The target is a DsrE family protein from Pseudomonadota, possibly a single domain of it.

Target sequence: MVEDIGRAPADARFAVAFDVPGAAELGELNPAIERAAKFVNMHVAHGVPEDDIRIAIVIHNVAVFDTLTEDARSAHGLGENASAAMIRAMLGQGVRFIVCGQSAAGLGVRRDELIPGVEIALSAMTAHALLQQHGYTLNPF

Starting minibinder: SEAAREKRDEYSVQLLEPVRRNYIFRREAAESEEEREEIREQVLSFLEELEKEAERTGETSLREAIREFIREHLN

This is the structural model for those sequences.
């Protein structure tokens, strides 16, 4: 049966890192962040306890703009952040968002301008290395 | 496919629009020459790193767009 090949094992545990370099188009949800949310939802629907799914989303390049508060968006001359509510919901469910400090510095983004709960690392490369050392696998999609 | 490559190239160039809006807004809001120069250097450094990555990955349209941005706005 096709179910046997595609079904998650009953004792599956996931720690998965996603790499997000691109910002959403104005007024749209960030599609890469949405894909990470779909990963969680799909596996919960197939019997993996939510507590056994750990997600880290490494944000770099222009994607940093999608992690700004509404006030910070205004201070940077940017329009509404359509992804903000989704990011807050995902943070509340234990998903980690880790911003590249090099990207943030280059774009003039301060730590206090990030949505509360978003982390900052020295760099995206640093974040990925540390995540891998702690058992996260990189999802290349 | 050619359509997939065209979409990727178009997306890559679109990355610069929020950078342009951010730079212009911050420059206009700046209260001193020192602050404006700091903003210029930050954006220039960001774009120079992005240009190096575009060159490494062979994204010629993006590299050219970055050079145009630098020439037009950051001299």
């Amino acid at each position: 049966m096709v179910e046997d090949i595609g079904r998650a094992p009953a004792d599956a545990r996931f720690a998965v890192a996603f790499d997000v370099p691109g910002a959403a188009e104005l007024g749209e949800l960030n599609p890469a962040i949405e894909r990470a949310a779909k990963f969680v939802n799909m596996h919960v629907a197939h019997g993996v306890p939510e507590d056994d799914i750990r997600i880290a989303i490494v944000i770099h390049n222009v994607a940093v703009f999608d992690t700004l508060t509404e006030d910070a968006r205004s201070a940077h001359g940017l329009g509404e952040n359509a992804s903000a509510a989704m990011i807050r919901a995902m943070l509340g469910q234990g998903v980690r968002f880790i911003v590249c400090g090099q990207s943030a510095a280059g774009l003039g983004v301060r730590r206090d301008e990030l949505i509360p709960g978003v982390e900052i690392a020295l760099s995206a490369m640093t974040a990925h290395a540390l995540l891998q050392q702690h058992g996260y696998t990189l999802n290349p999609f | 496919s050619e359509a997939a490559r065209e979409k990727r190239d178009e997306y890559s160039v679109q990355l610069l629009e929020p950078v342009r809006r951010n730079y212009i807004f911050r420059r206009e809001a700046a209260e001193s020459e020192e602050e404006r120069e700091e903003i210029r250097e930050q954006v220039l450094s960001f774009l120079e790193e992005l240009e190096k990555e575009a060159e490494r990955t062979g994204e010629t349209s993006l590299r050219e767009a970055i050079r145009e941005f630098i020439r037009e706005h950051l001299n």

All structures and binding effects here were computed, and only experiments could confirm them.

## Design 1: Leu15

Leu15→Ala changed the binder's first helix. The starting design had no reliable placement on the target, so no contacts could be assigned to the leucine. Under this change, the predicted interface became far stronger, and the design became the parent, the basis for subsequent changes.

Ala15 only grazed the target's Val62. The gain probably came from removing bulk that had kept the helix from settling.

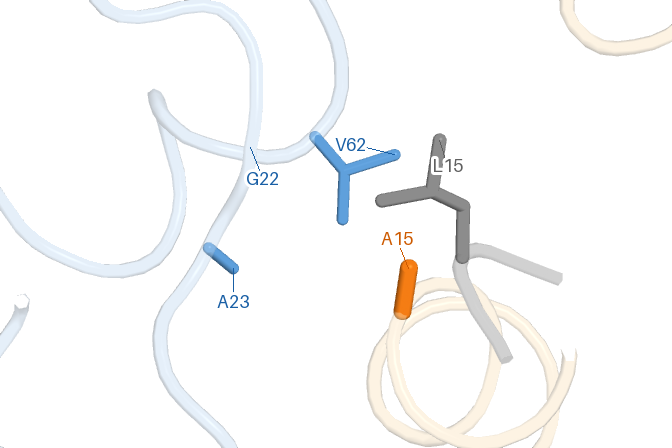
Leu15→Ala near target Gly22, Ala23 and Val62, with the old side chain gray, the new one orange and target residues blue. The close-ups each come from a single predicted structure, whose polar contacts are dashed; the description keeps to bonds found in a majority of the models.

## Design 2: Ala15 and Phe25

Ala15→Met came with Phe25→Ala. The alanine had brushed the target's Val62, and the phenylalanine had rested on its His76 and Gly77. The computed verdict was strongly destabilizing for binding.

The binder shifted: Met15 reached target Phe65, Ala25 had no lasting contact, and binder Pro18 and Val19 left target Val62. Renewed bulk at position 15 may have displaced the helix, although the two changes were not separated.

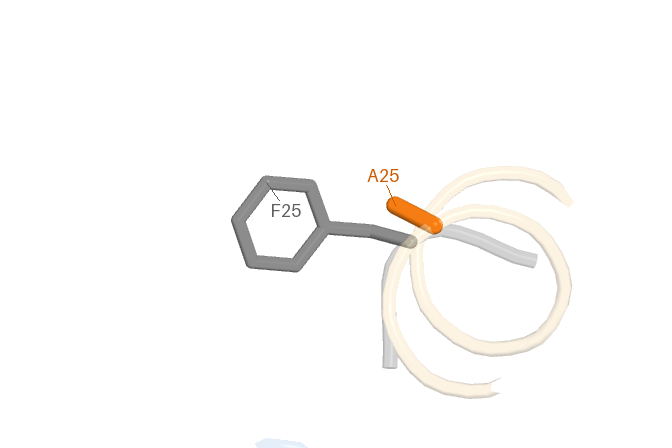
Phe25→Ala, with the parent overlaid on the new pose and no target residue near enough to show.

## Design 3: Asn22 and Phe25

Asn22→Trp and Phe25→Trp were combined. Asn22 had touched the target's Phe65 and hydrogen-bonded to its His76, including the backbone, while Phe25 lay against target His76 and Gly77. The pair was predicted to hurt binding badly.

No dependable pose remained. Two large rings a helical turn apart probably could not fit, and tryptophan would struggle to reproduce the asparagine's hydrogen bonds.

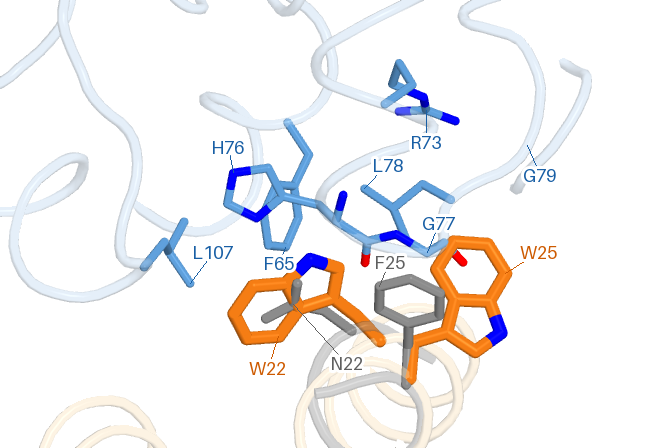
Asn22→Trp and Phe25→Trp, overlaid on the parent's pose near target Phe65, His76 and Gly77.

## Design 4: Asn22 and Glu53

Asn22→Ser replaced the residue bound to the target's Phe65 and His76. Glu53→Gln, in the second helix, replaced one with no persistent contact. With both, the binder likely ranked above the parent, and it became the new parent.

Ser22 fitted against target Phe65 and His76 and kept a hydrogen bond to the histidine. Gln53 hydrogen-bonded to target Asn61, plausibly because an amide can donate as well as accept. Binder Arg26 also gained a hydrogen bond to the backbone of target Leu107, while binder Gln42 lost one to target Ala105. Either change could have supplied the benefit.

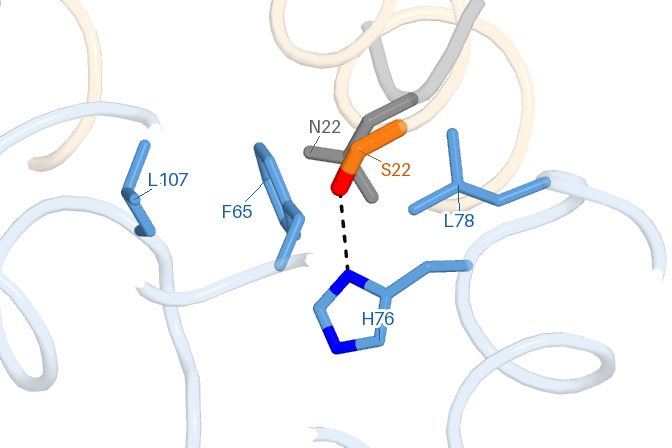
Asn22→Ser beside target Phe65, His76, Leu78 and Leu107.

## Design 5: Val43

Val43→Ser altered a second-helix residue that just reached the target's Gly106. The modelled interface became weaker.

Ser43 touched that glycine just as lightly, but binder Pro18, Arg21 and Leu50 lost their respective contacts with target Val62, Leu26 and Asn61. The nonpolar valine may have helped hold the binder's helices in position.

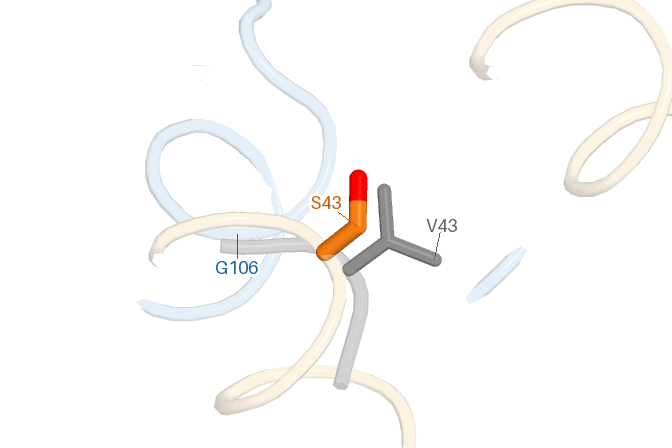
Val43→Ser next to target Gly106.

## Design 6: Arg26

Arg26→Lys replaced a side chain that lay on the target's His76 and hydrogen-bonded to the backbone of its Leu107. The computed verdict was about neutral for binding, and the parent was retained.

Lys26 kept both interactions and added a hydrogen bond to target His76, while binder Ser22 and Phe25 gave up some nearby contacts. Either long, positive side chain seemed able to serve as the donor.

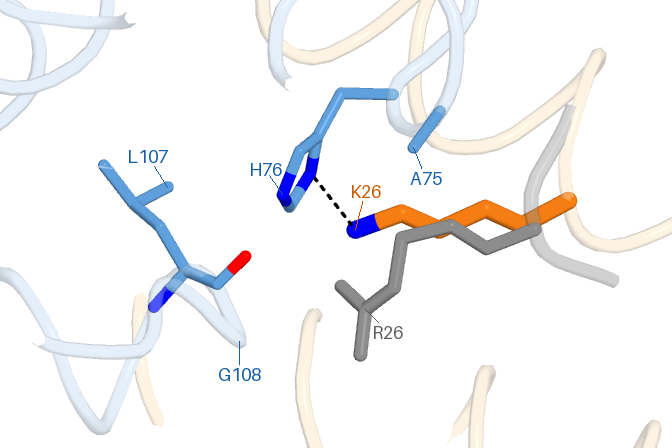
Arg26→Lys among target Ala75, His76, Leu107 and Gly108.

## Design 7: Ala15 and Arg26

Ala15→Glu was paired with Arg26→Pro. The alanine had skimmed the target's Val62, and the arginine had bridged its His76 and Leu107. These changes were expected to harm binding severely.

The binder could no longer be placed reliably. Glutamate brought size and charge to a nonpolar neighbor, while proline removed a hydrogen-bond donor and may have distorted the helix. Either might have been enough.

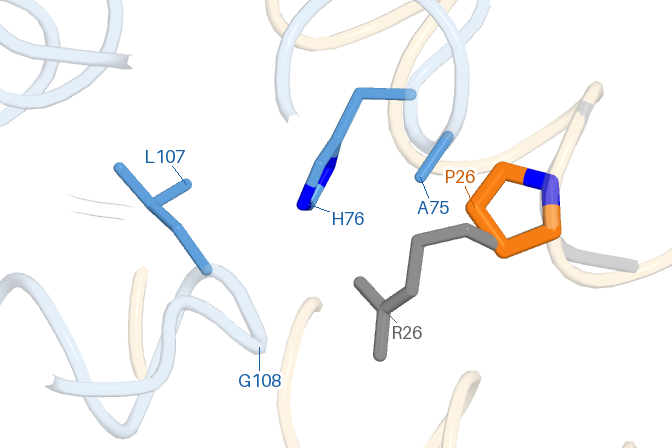
Arg26→Pro, overlaid on the parent's pose near target His76 and Leu107.

## Design 8: Pro18 and Arg21

Pro18→Ile came with Arg21→Trp. Pro18 had nestled against the target's Val62 and Phe65, and Arg21 against its Leu26. With this pair, the binder likely ranked far below the parent.

No convincing pose emerged. Branched isoleucine and rigid tryptophan may have crowded the surface, but their individual effects were unresolved.

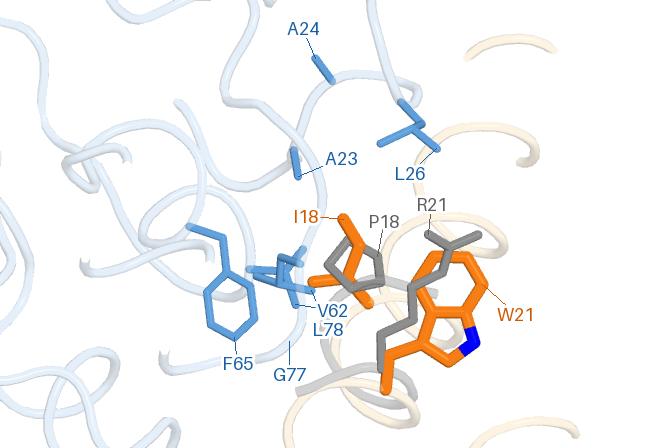
Pro18→Ile and Arg21→Trp near target Leu26, Val62, Phe65 and Leu78.

## Design 9: Pro18 and Glu41

Pro18→Leu changed the residue on the target's Val62 and Phe65, and Glu41→Arg changed one without a regular target partner. The predicted interface grew weaker.

Leu18 touched target Leu26 and Phe65 but missed Val62, and Arg41 stayed unengaged. Binder Val19, Arg21 and Leu50 also lost contacts, suggesting that the longer leucine pushed its neighbors away.

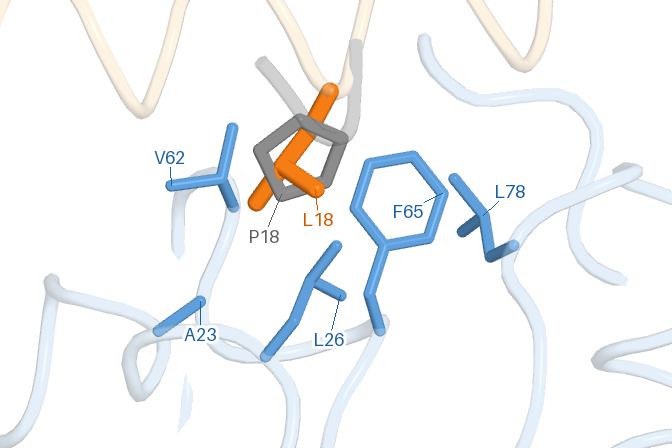
Pro18→Leu among target Leu26, Val62 and Phe65.

## Design 10: Ser22

Ser22→Leu replaced the serine that sat against the target's Phe65 and hydrogen-bonded to its His76. The change was computed to be highly destabilizing for binding.

The model lost any clear binding pose. Leucine is larger and has no side-chain hydrogen-bonding group, so this site apparently needed something compact and polar.

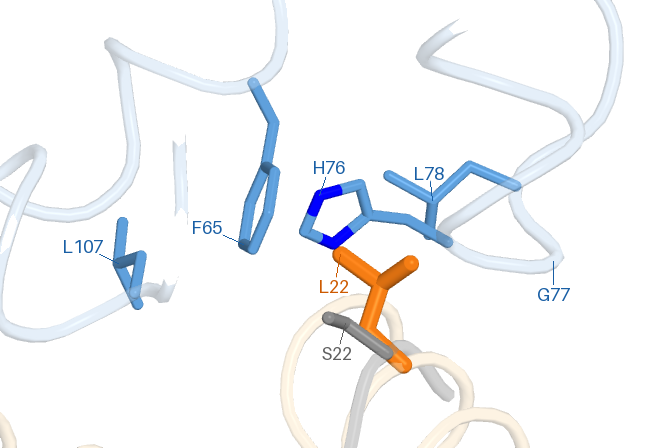
Ser22→Leu, overlaid on the parent's pose near target Phe65 and His76.

## Design 11: Pro18

Pro18→Ser exchanged the ring lying on the target's Val62 and Phe65 for a small polar side chain. It was predicted to hurt binding greatly.

Ser18 kept only target Phe65. New contacts from binder Tyr11 and Gln14 to the target loop spanning Gly22 to Glu25 did not compensate. Small size was evidently insufficient, and proline's nonpolar ring or backbone constraint probably mattered.

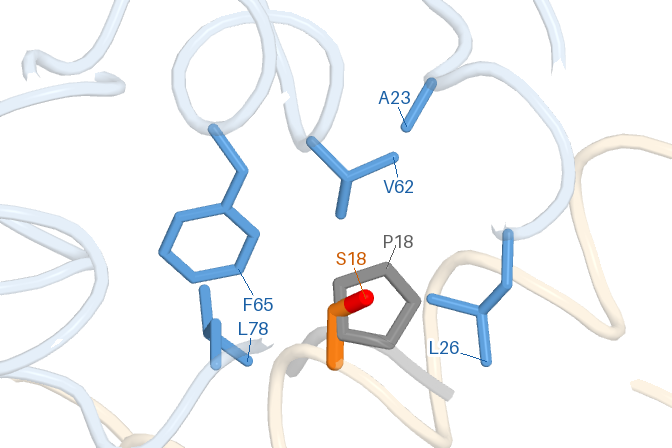
Pro18→Ser near target Val62 and Phe65.

## Design 12: Ser22 and Leu50

Ser22→Leu was joined by Leu50→Val. The serine had engaged the target's Phe65 and His76, and Leu50 had leaned on its Asn61. With these changes, the binder likely fell far below the parent.

Again there was no trustworthy pose. Ser22→Leu had done that alone, so the result revealed little about position 50.

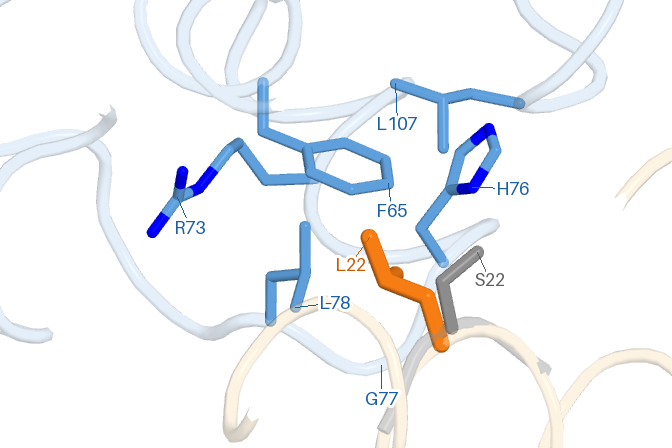
Ser22→Leu, overlaid on the parent's pose beside target Phe65, His76 and Leu107.

## Design 13: Gln14 and Phe25

Gln14→Arg accompanied Phe25→Ala. The glutamine had only glanced off the target's Glu25, while the phenylalanine had covered its Ala75, His76 and Gly77. The modelled interface became stronger, and this design took over as the parent.

Arg14 lay against target Glu25 and formed a salt bridge with it. Ala25 still touched target His76, and binder Ser22 gained a backbone-to-backbone hydrogen bond with that histidine. Charge pairing, a closer approach, or both could explain the gain. The aromatic ring was dispensable here, which cast more suspicion on Met15 in design 2.

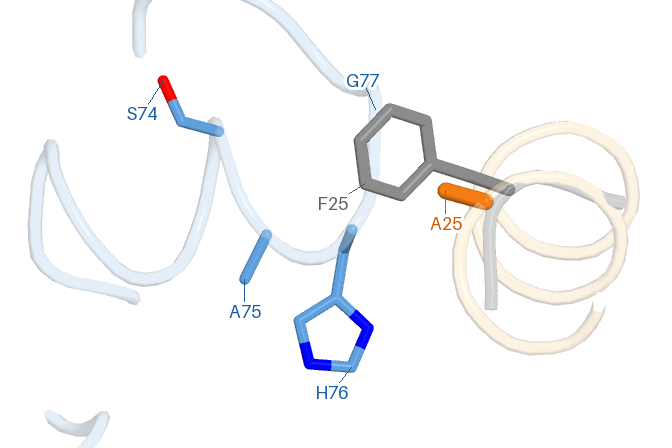
Phe25→Ala beside target Ala75, His76 and Gly77.

## Design 14: Pro18 and Ile39

Pro18→Leu was tried with Ile39→Val. The proline had contacted the target's Val62 and Phe65, whereas the isoleucine had no consistent contact. The predicted verdict was strongly destabilizing for binding.

Leu18 retained only target Phe65, and Val39 remained off the interface. Binder Ala15 pressed closer to target Val62, but binder Val19 left it and Leu50 left target Asn61. The leucine probably disturbed how the helices sat.

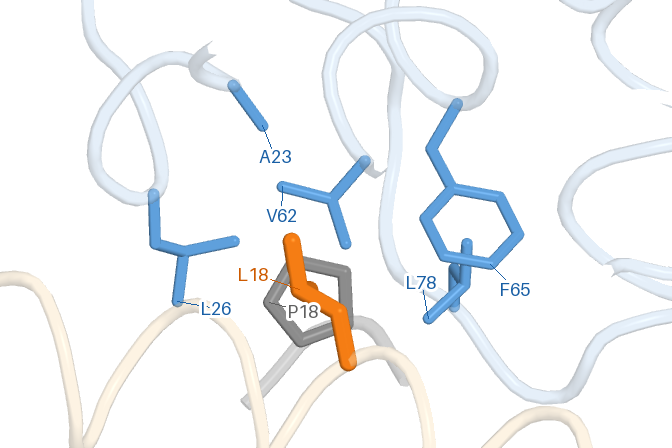
Pro18→Leu near target Val62, Phe65 and Leu78.

## Design 15: Glu49

Glu49→Asn removed a charge from a second-helix position with no stable target contact. It made essentially no difference to predicted binding, and the parent stayed.

Asn49 found no partner either, consistent with a position that contributed little to the interface.

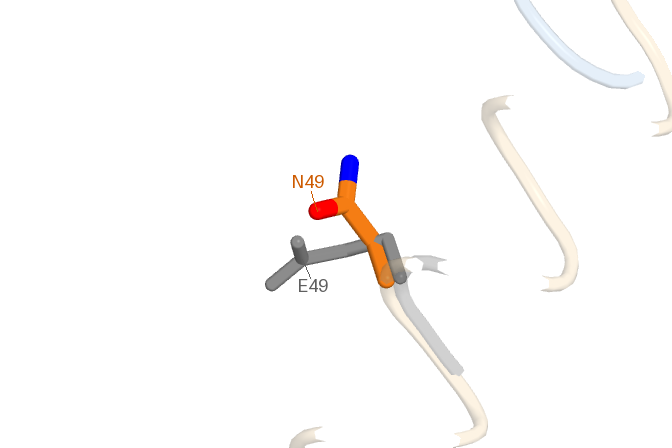
Glu49→Asn, with no target residue near enough to show.

## Design 16: Pro18 and Arg67

Pro18→Leu, at the target's Val62 and Phe65, was combined with Arg67→Gln, at a third-helix position that did not engage the target. The binder likely ranked below the parent.

Gln67 made no lasting contact. Leu18 reached target Leu26, Phe65 and Leu78 but not Val62, and binder Val19, Arg21 and Leu50 lost contacts. The leucine's extra reach seemed to come at its neighbors' expense.

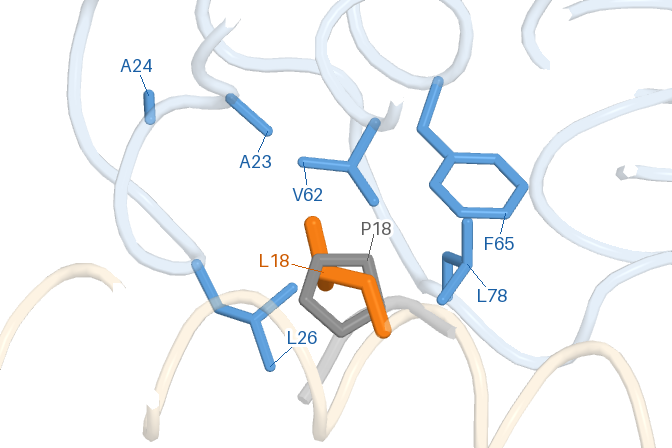
Pro18→Leu among target Leu26, Val62, Phe65 and Leu78.

## Design 17: Pro18 and Leu74

Pro18→Leu came with Leu74→Arg. The proline had rested on the target's Val62 and Phe65, and Leu74, near the binder's end, had no regular target contact. The computed interface became much weaker.

Leu18 touched target Phe65 and Leu78, Arg74 found no partner, and the same contacts from binder Val19, Arg21 and Leu50 disappeared. The contacts did not clearly explain why this loss exceeded the previous one.

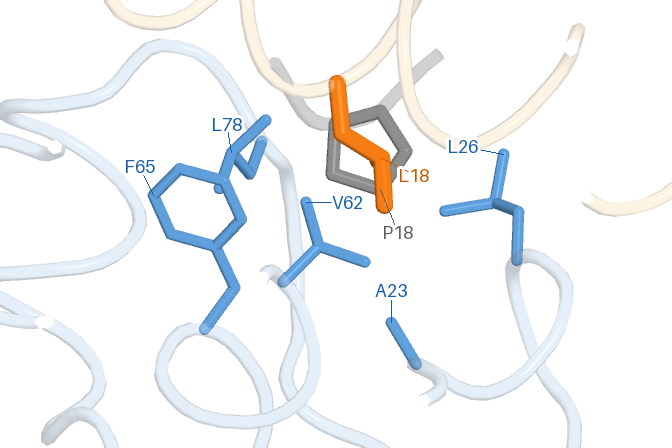
Pro18→Leu beside target Val62, Phe65 and Leu78.

## Design 18: Pro18 and Glu59

Pro18→Leu again replaced the ring on the target's Val62 and Phe65, this time with Glu59→Gln in a binder loop lacking persistent contacts. The pair was predicted to destabilize binding.

Gln59 stayed unengaged. Leu18 met target Leu26, Phe65 and Leu78, while binder Arg14, Val19 and Arg21 lost packing contacts. Leucine was never tested alone at position 18, but it left target Val62 and fared worse with every partner, making it the probable cause.

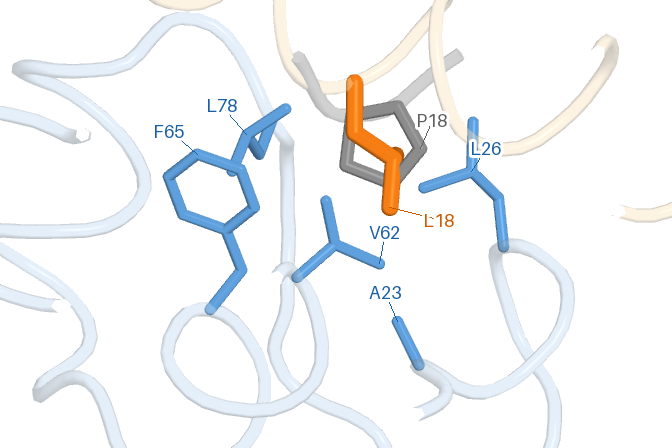
Pro18→Leu near target Ala23, Leu26, Val62 and Phe65.

## What the predictions favor

Design 13 was the best overall, with predicted binding far better than the start and a confidently modelled interface. It carried Gln14→Arg, Leu15→Ala, Asn22→Ser, Phe25→Ala and Glu53→Gln.

Final sequence: SEAAREKRDEYSVRALEPVRRSYIARREAAESEEEREEIREQVLSFLEELEKQAERTGETSLREAIREFIREHLN

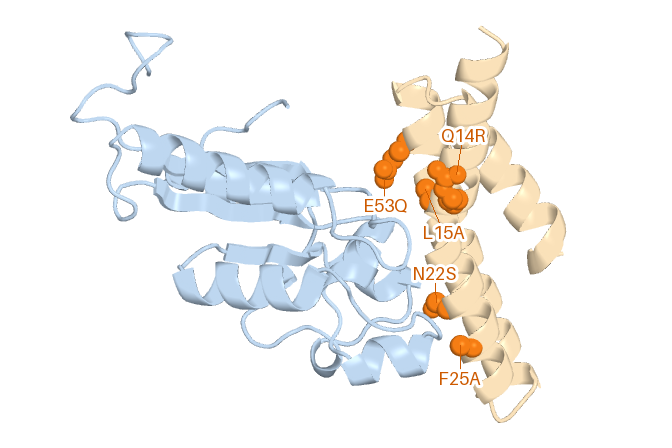
The final complex, with the target pale blue, the binder pale orange and side chains that differ from the start as orange spheres.

The predictions favored compact side chains where the binder's first helix met the target: alanine at 15, proline at 18 against target Val62 and Phe65, and a small hydrogen-bonding residue such as serine at 22 against target His76. Alanine sufficed at 25. Binder Val19 on target Val62 and Arg21 on target Leu26, Gly77 and Leu78 completed this face.

Longer polar side chains suited the margins. Arginine at 14 paired with target Glu25, arginine or lysine at 26 reached the backbone of target Leu107, and glutamine at 53 bonded to target Asn61, although the benefits at 14 and 53 were never isolated. In the second helix, the models supported keeping Val43. Binder Leu50 touched target Asn61, and binder Phe46, never varied, spanned target Asn61, Val62, Gly106 and Leu107.

The predictions argued against bulk at 15 or 22, replacing Pro18, and serine at 43. New contacts were a poor trade whenever they came with the first helix slipping off the target's Val62.